# Antibody recognition of a cupredoxin family protein

The target was a cupredoxin family copper-binding protein from Rhodobacterales.

Target sequence: MTTRRAFLAQSALGAAALAGLPRAAFAAGHQVTIQDFAFSPADLTVAAGDTVTFTNNDGAPHTATADGGAFDSGRMTRGMMSAITFETPGTYPYHCDFHPNMTGTITVT

Starting antibody Fv, with each chain numbered sequentially: VH: QVQLVQSGAEVKKPGESVKVSCKASGYTSSDYDMHWVRQAPGQGLEWMGWIFVDEGYPQYNEKFKGRVTITADKSTSTAYMELSSLRSEDTAVYYCARGLHYLGYWGQGTTVTVSS VL: DIQMTQSPSSLSASVGDRVTITCKASQNIRYWLAWYQQKPGKAPKLLISSASRLQSGVPSRFSGSGSGTDFTLTISSLQPEDFATYFCQQYFDLSFTFGQGTKVEIK

Computed backbone of the complex, before any changes:
Amino acid sequence: MTTRRAFLAQSALGAAALAGLPRAAFAAGHQVTIQDFAFSPADLTVAAGDTVTFTNNDGAPHTATADGGAFDSGRMTRGMMSAITFETPGTYPYHCDFHPNMTGTITVT
Amino acid sequence: QVQLVQSGAEVKKPGESVKVSCKASGYTSSDYDMHWVRQAPGQGLEWMGWIFVDEGYPQYNEKFKGRVTITADKSTSTAYMELSSLRSEDTAVYYCARGLHYLGYWGQGTTVTVSS
Amino acid sequence: DIQMTQSPSSLSASVGDRVTITCKASQNIRYWLAWYQQKPGKAPKLLISSASRLQSGVPSRFSGSGSGTDFTLTISSLQPEDFATYFCQQYFDLSFTFGQGTKVEIK
């Protein structure tokens, strides 16, 4: 069964609305660039509550899809971005679902 | 329900080109990526390439790069595969198929015969 | 390219037999593997994706197992309609390589 996803992939969002704390006041933003069929940086460490923005610079579409299902950016065409907020500490290996040999890892501390 | 209907059989001479069409129906065109696979008589299956239809971005098996061109027309939900510089070993059934990376829907096949 | 080698290239079995077909990848492809059935004159039909995920409408006598480099398609009780050629396919990298096929003949 073939799955296609657009820019709408987000974590279960309640994180962006954390009651009583301005999220933007201390969450860090991180960037992962997709270029030449690779994630850069391929290995990224972030703190719980941080957001990672994936940006596709390739002409081919790509995804950032967790191996264990914890997140999926959906289909990103050229220039599209997907922002994913990581709340739970752990190690999240991921791949492009169109190109499974494109891999990366997000480590959340 | 997805259906893939291919153009009819072709007879070609060595050195010519062939262009096979594959019309998709039963879904929105923005949700499919189209593969081309061939099978010589009595032989196995050989992936030729695919196209990401929304992006108009093809990728090819290196074996065919330089001889194969895969295109799509979103307005008619039709994909095309053109193979140039034909030779007798290109005689095969050519299939279009749809799927993200495993091929759940297949066209009926188009027989291309290359003979002198 | 990632090579996909099937064994055996052909086999004969009786209705009711358990049939196993193996597929070996030349490098680790994790679970990025599909199995297809093809009857003469017909397009291939997808049976299994992700090494073990049975497709909708495929009889439960078909199952897939394995990961990494070694994969198996099993038909638990062969039926007359299972006479066909079976192919594995890796979709880990852009070569999308098929195995050479295994022809299953009913005795």

All structures and effects described here are unverified predictions from a structural model.

## The heavy-chain loops

The first design placed aspartate at heavy-chain Tyr32, glutamine at Glu55 and serine at Tyr57. This variant lost much of its predicted affinity and had no reliable bound structure. Glu55 had paired with target Arg75 and rested against Pro61 and Thr77, while Tyr57 had covered target Phe37, Gly59 and Ala60. Tyr32 had made no lasting contact. Losing a charge and a ring together plausibly explained the result.

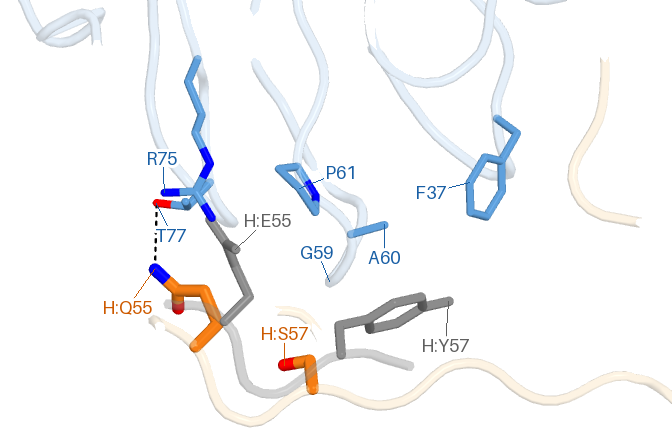
Glutamine in place of heavy-chain Glu55 and serine in place of Tyr57, near target Arg75 and Phe37, with old side chains gray, new ones orange and target residues blue. Each close-up shows one of several predicted models, with close polar atoms joined by dashes; the text follows the consensus of the predictions, so the two can differ.

The next design had glutamate in place of heavy-chain Asp54, isoleucine in place of Leu100 and threonine in place of His101. In the model it bound better, and it became the parent sequence. The longer Glu54 formed a salt bridge with target Arg75, which aspartate had only grazed. Ile100 kept the contact with target Phe98 and added Asp97. Thr101 traded a hydrogen bond to the Asp97 backbone for packing against Phe98 and Pro100. These branched side chains may have fitted the surface more closely, but no edit could be credited alone.

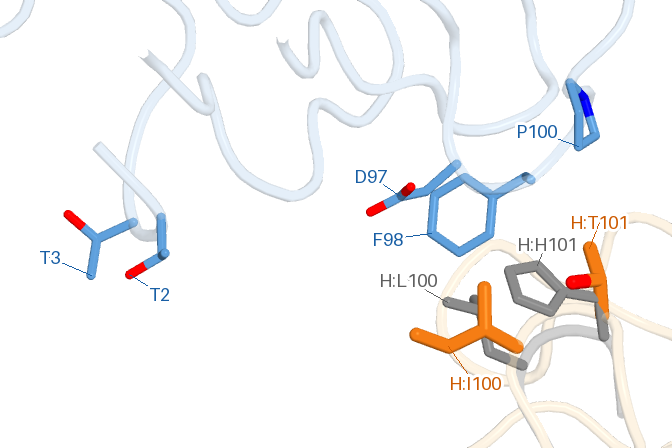
Isoleucine in place of heavy-chain Leu100 and threonine in place of His101, beside target Asp97, Phe98 and Pro100.

Aspartate in place of heavy-chain Ser30, isoleucine in place of Asp33 and phenylalanine in place of Tyr57 yielded a looser predicted binder. Ile33 lay against target Phe98, but the salt bridge from Asp33 to Arg75 was gone. Heavy-chain Asp31 took up that arginine, which Asp30 only brushed, and heavy-chain Phe52 lost target His99. Since Phe57 kept its contacts, the rearranged charge pairing seemed the likelier cause.

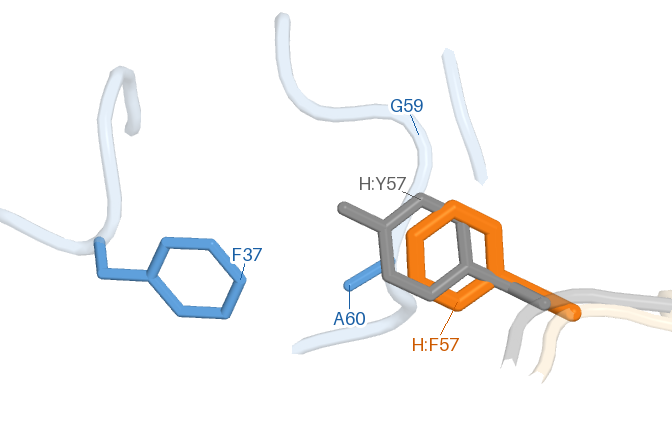
Phenylalanine in place of heavy-chain Tyr57, near target Phe37, Gly59 and Ala60.

## Aromatic residues facing target His95 to Pro100

Tyrosine in place of light-chain Trp32, with no other edit, brought a large loss in computed binding. The tryptophan had spanned target His95 and Pro100, whereas the variant could not be placed with confidence. A single ring was probably too small to replace the broad indole.

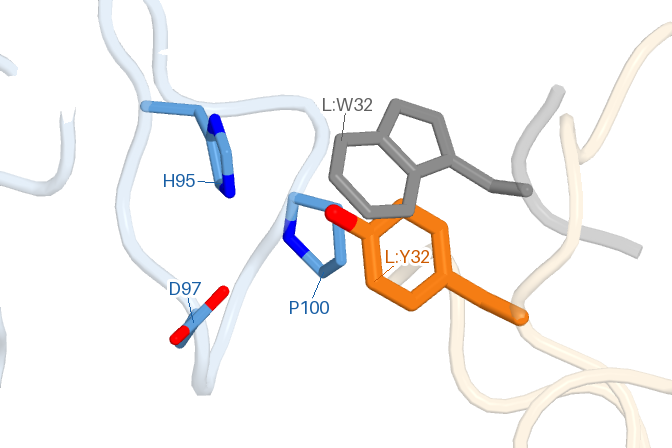
Tyrosine in place of light-chain Trp32, beside target His95, Asp97 and Pro100.

The variant with valine in place of heavy-chain Phe52 also lost much predicted affinity. Phenylalanine had touched target Pro61, Phe98 and His99, joining two loops, and without it no dependable complex emerged. Valine is hydrophobic too, so reach and a flat aromatic face were apparently what counted.

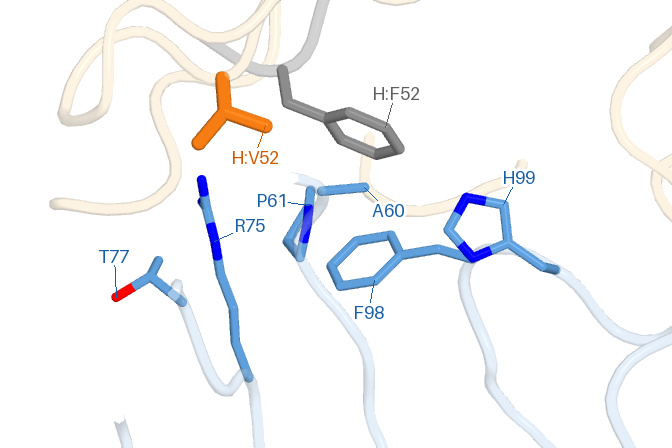
Valine in place of heavy-chain Phe52, near target Pro61, Phe98 and His99.

Isoleucine in place of light-chain Tyr91 left modelled binding about the same, and the parent sequence was retained. Both side chains only skimmed target Pro100, suggesting that this ring contributed little.

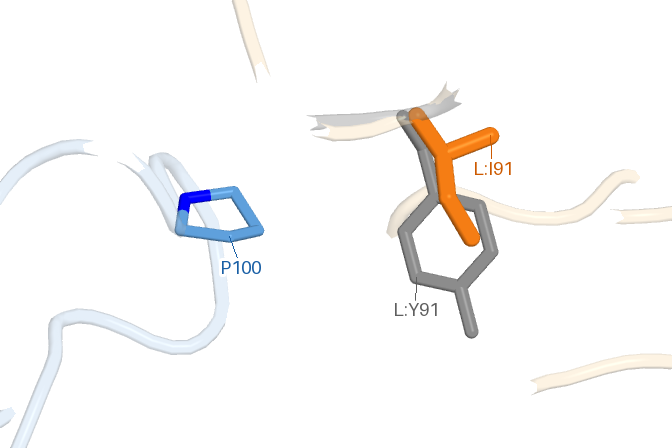
Isoleucine in place of light-chain Tyr91, beside target Pro100.

## Heavy-chain Tyr57 and light-chain Trp32

Phenylalanine in place of heavy-chain Tyr57, proline in place of heavy-chain Gly104 and tyrosine in place of light-chain Trp32 yielded a far looser predicted binder, with no trustworthy structure. Gly104 had made no steady contact, although proline could have constrained its loop. The tryptophan edit, already costly alone, may have been explanation enough.

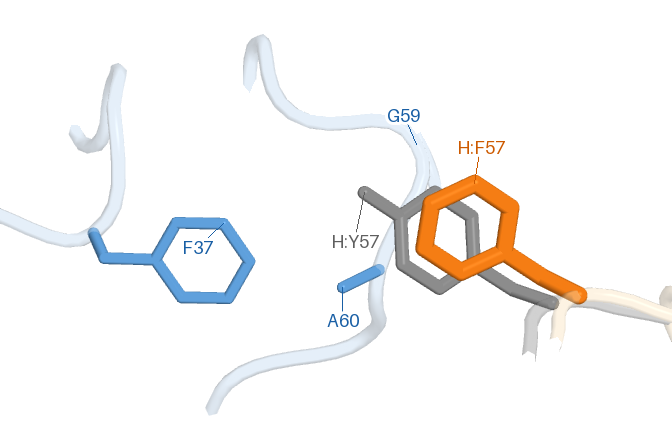
Phenylalanine in place of heavy-chain Tyr57, laid onto the parent's pose near target Phe37, Gly59 and Ala60.

Another design combined the same Tyr57 and Trp32 edits with aspartate in place of heavy-chain Ser30. The computed consequence was a large loss. Light-chain Tyr32 held target Pro100 but missed His95, and heavy-chain Ile100 lost target Asp97. Phe57 lay against target Phe37, Gly59 and Ala60, and Asp30 made no lasting contact, so the damage appeared to centre on the missing indole.

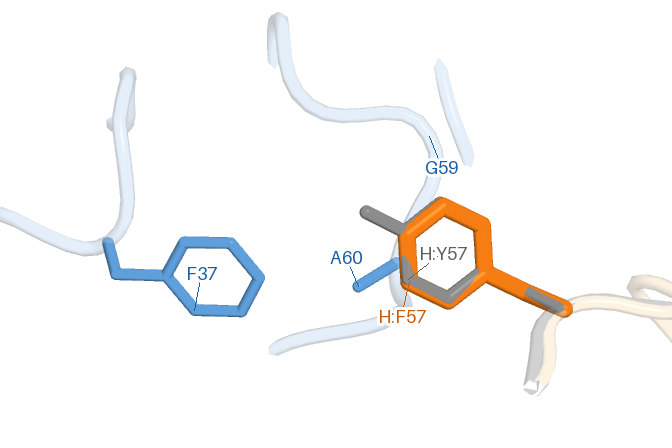
Phenylalanine in place of heavy-chain Tyr57, with target Phe37, Gly59 and Ala60.

The variant pairing those two aromatic edits with isoleucine in place of heavy-chain Thr28 lost predicted affinity, though less severely. The same contacts with target His95 and Asp97 disappeared, while Phe57 stayed on Gly59 and Ala60. Heavy-chain Phe52 gained target Ala60, but Ile28 did not engage the target, and the contacts gave no clear reason for the milder loss.

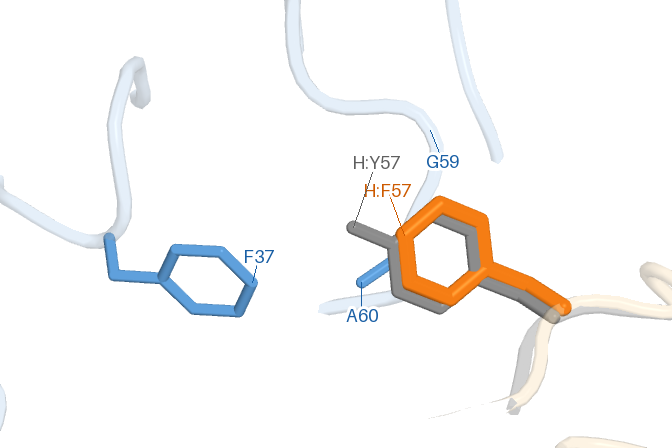
Phenylalanine in place of heavy-chain Tyr57, facing target Phe37, Gly59 and Ala60.

## Around target Arg75 and Phe98

Arginine in place of heavy-chain Asp33, alanine in place of heavy-chain Thr101 and leucine in place of light-chain Tyr31 left the binder much worse in the model. Arg33 lay on target Phe98 and hydrogen-bonded to its backbone, but the salt bridge to Arg75 was lost. Ala101 gave up target Phe98 and Pro100 and only grazed Asp97, while Leu31 lost a faint contact with target Asp67. Heavy-chain Trp50 shifted from Phe98 to His99, which light-chain Leu94 also reached. The new contacts apparently could not offset the reversed charge and thinner packing.

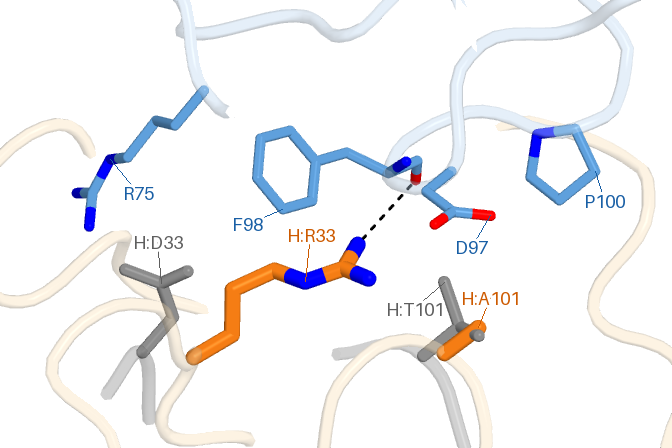
Arginine in place of heavy-chain Asp33 and alanine in place of Thr101, near target Arg75, Phe98 and Pro100.

Methionine in place of both heavy-chain Phe52 and light-chain Trp32, with aspartate in place of heavy-chain Ile100, yielded a far weaker predicted binder with no settled pose. Flexible chains replaced the rings that had covered target Pro61, Phe98, His99, His95 and Pro100. A negative charge also arrived where isoleucine had touched target Asp97 and Phe98. Any of these could have contributed.

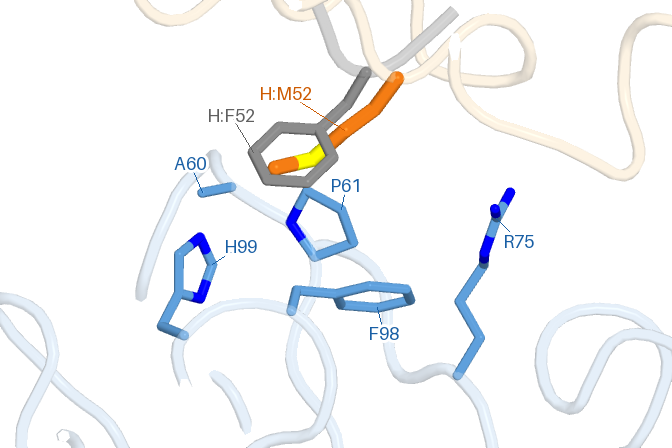
Methionine in place of heavy-chain Phe52, near target Pro61, Phe98 and His99.

Isoleucine in place of both heavy-chain Met34 and Thr101, with tyrosine in place of light-chain Trp32, caused a large computed loss. Ile101 preserved the packing on target Phe98 and Pro100, and position 34 stayed out of contact. Light-chain Tyr32 again missed target His95 and heavy-chain Ile100 lost Asp97, pointing once more to the tryptophan edit.

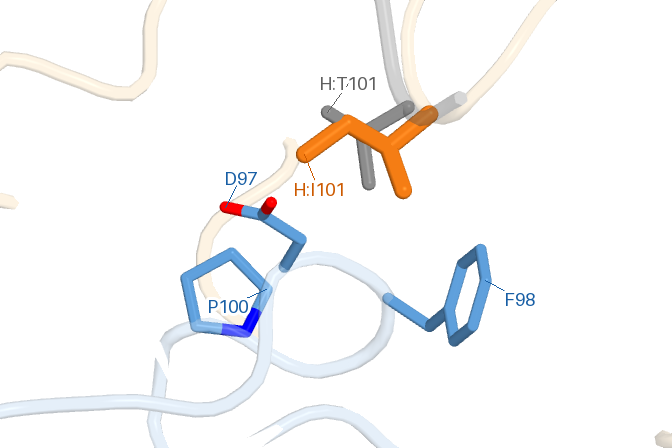
Isoleucine in place of heavy-chain Thr101, beside target Asp97, Phe98 and Pro100.

The variant with asparagine in place of heavy-chain Glu54 roughly kept its predicted affinity and was not carried forward. The salt bridge to target Arg75 gave way to glancing contacts with Arg75 and Thr77. That bridge seemed dispensable, perhaps because heavy-chain Asp33 and Glu55 already paired with the arginine. By inference, the earlier gain owed more to the edits at heavy-chain positions 100 and 101.

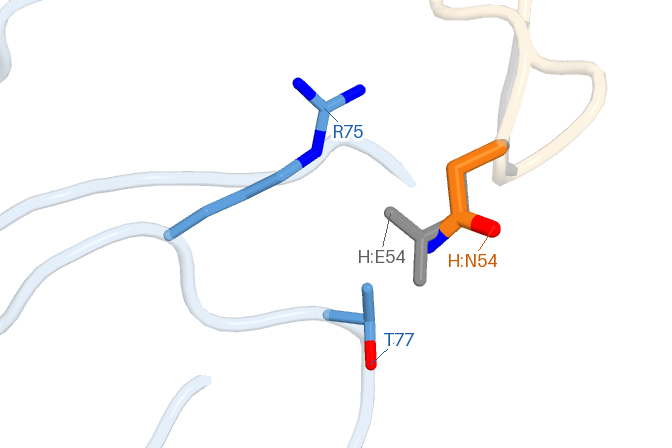
Asparagine in place of heavy-chain Glu54, near target Arg75 and Thr77.

## The loops facing target Asn101 and Phe37

Glutamine in place of light-chain Asp93 improved modelled binding, and this design became the parent sequence. Aspartate had scarcely reached target Asn101, whereas glutamine packed against it. The extra length probably closed the gap, and a neutral amide is generally easier than a carboxylate to withdraw from water.

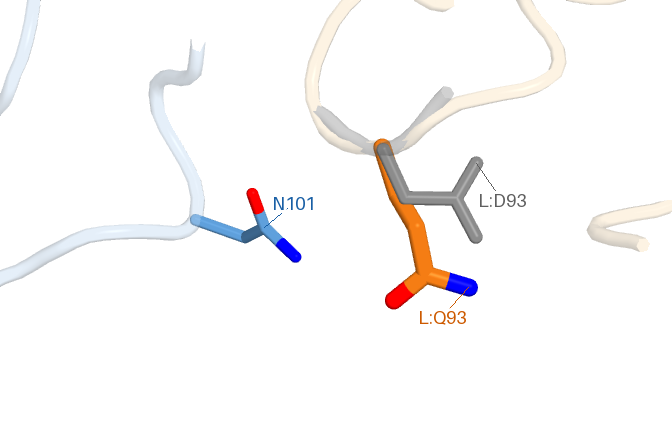
Glutamine in place of light-chain Asp93, beside target Asn101.

Histidine in place of heavy-chain Phe52, tyrosine in place of Glu55 and phenylalanine in place of Tyr57 yielded a much looser predicted binder, whose placement was uncertain. A smaller, polar ring replaced the one against target Pro61, Phe98 and His99, and position 55 lost the charge that had paired with Arg75. Both were likelier causes than Phe57, which had kept its contacts in several earlier designs.

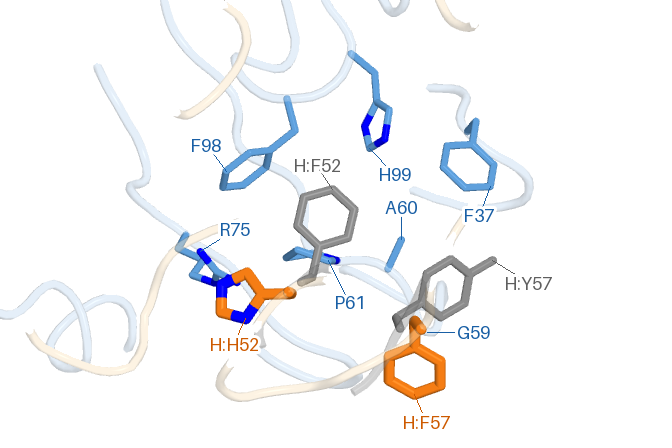
Histidine in place of heavy-chain Phe52 and phenylalanine in place of Tyr57, laid onto the parent's pose near target Phe37, Pro61 and Phe98.

Aspartate in place of heavy-chain Tyr32, arginine in place of heavy-chain Tyr57 and isoleucine in place of light-chain Phe92 brought a large predicted loss and no credible complex. Phe92 had packed on target Pro100 and Asn101, with a backbone-to-backbone hydrogen bond to the latter. Tyr57 had covered target Phe37, Gly59 and Ala60, while Tyr32 had no steady contact. Removing rings from both chains probably mattered, but their shares could not be separated.

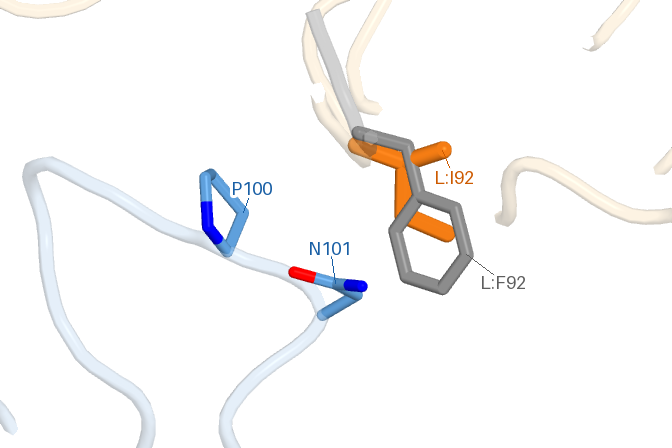
Isoleucine in place of light-chain Phe92, laid onto the parent's pose beside target Pro100 and Asn101.

## The interface as a whole

The best design carried heavy-chain Glu54, Ile100 and Thr101 with light-chain Gln93. It had a confidently modelled interface and was predicted to bind far better than the starting antibody.

Final sequence: VH: QVQLVQSGAEVKKPGESVKVSCKASGYTSSDYDMHWVRQAPGQGLEWMGWIFVEEGYPQYNEKFKGRVTITADKSTSTAYMELSSLRSEDTAVYYCARGITYLGYWGQGTTVTVSS VL: DIQMTQSPSSLSASVGDRVTITCKASQNIRYWLAWYQQKPGKAPKLLISSASRLQSGVPSRFSGSGSGTDFTLTISSLQPEDFATYFCQQYFQLSFTFGQGTKVEIK

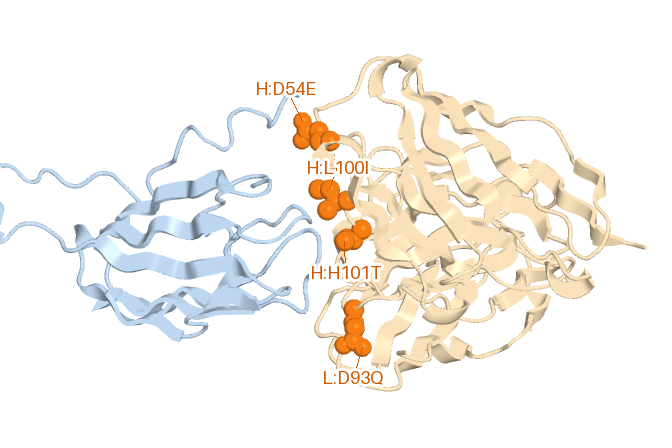
The final complex, with the target pale blue, the binder pale orange and the side chains that differ from the start as orange spheres.

The predictions favored broad aromatic side chains against the target stretch from His95 to Asn101, most clearly heavy-chain Phe52 and light-chain Trp32. They also favored compact, branched residues at heavy-chain 100 and 101 beside target Phe98, and glutamine at light-chain 93 against Asn101. Light-chain 91 and heavy-chain 54 each tolerated a substitution.

Evidence from combined edits supported keeping acids at heavy-chain 33 and 55 for target Arg75, and rings at heavy-chain 57 and light-chain 92. Heavy-chain Trp50 on target Phe98, heavy-chain Gln59 on Phe37 and His99, and the salt bridge from light-chain Arg30 to target Asp67 completed the interface but were never edited. The predictions argued against shrinking the central aromatic residues and, less directly, against neutralizing or reversing the charges at heavy-chain 33 and 55.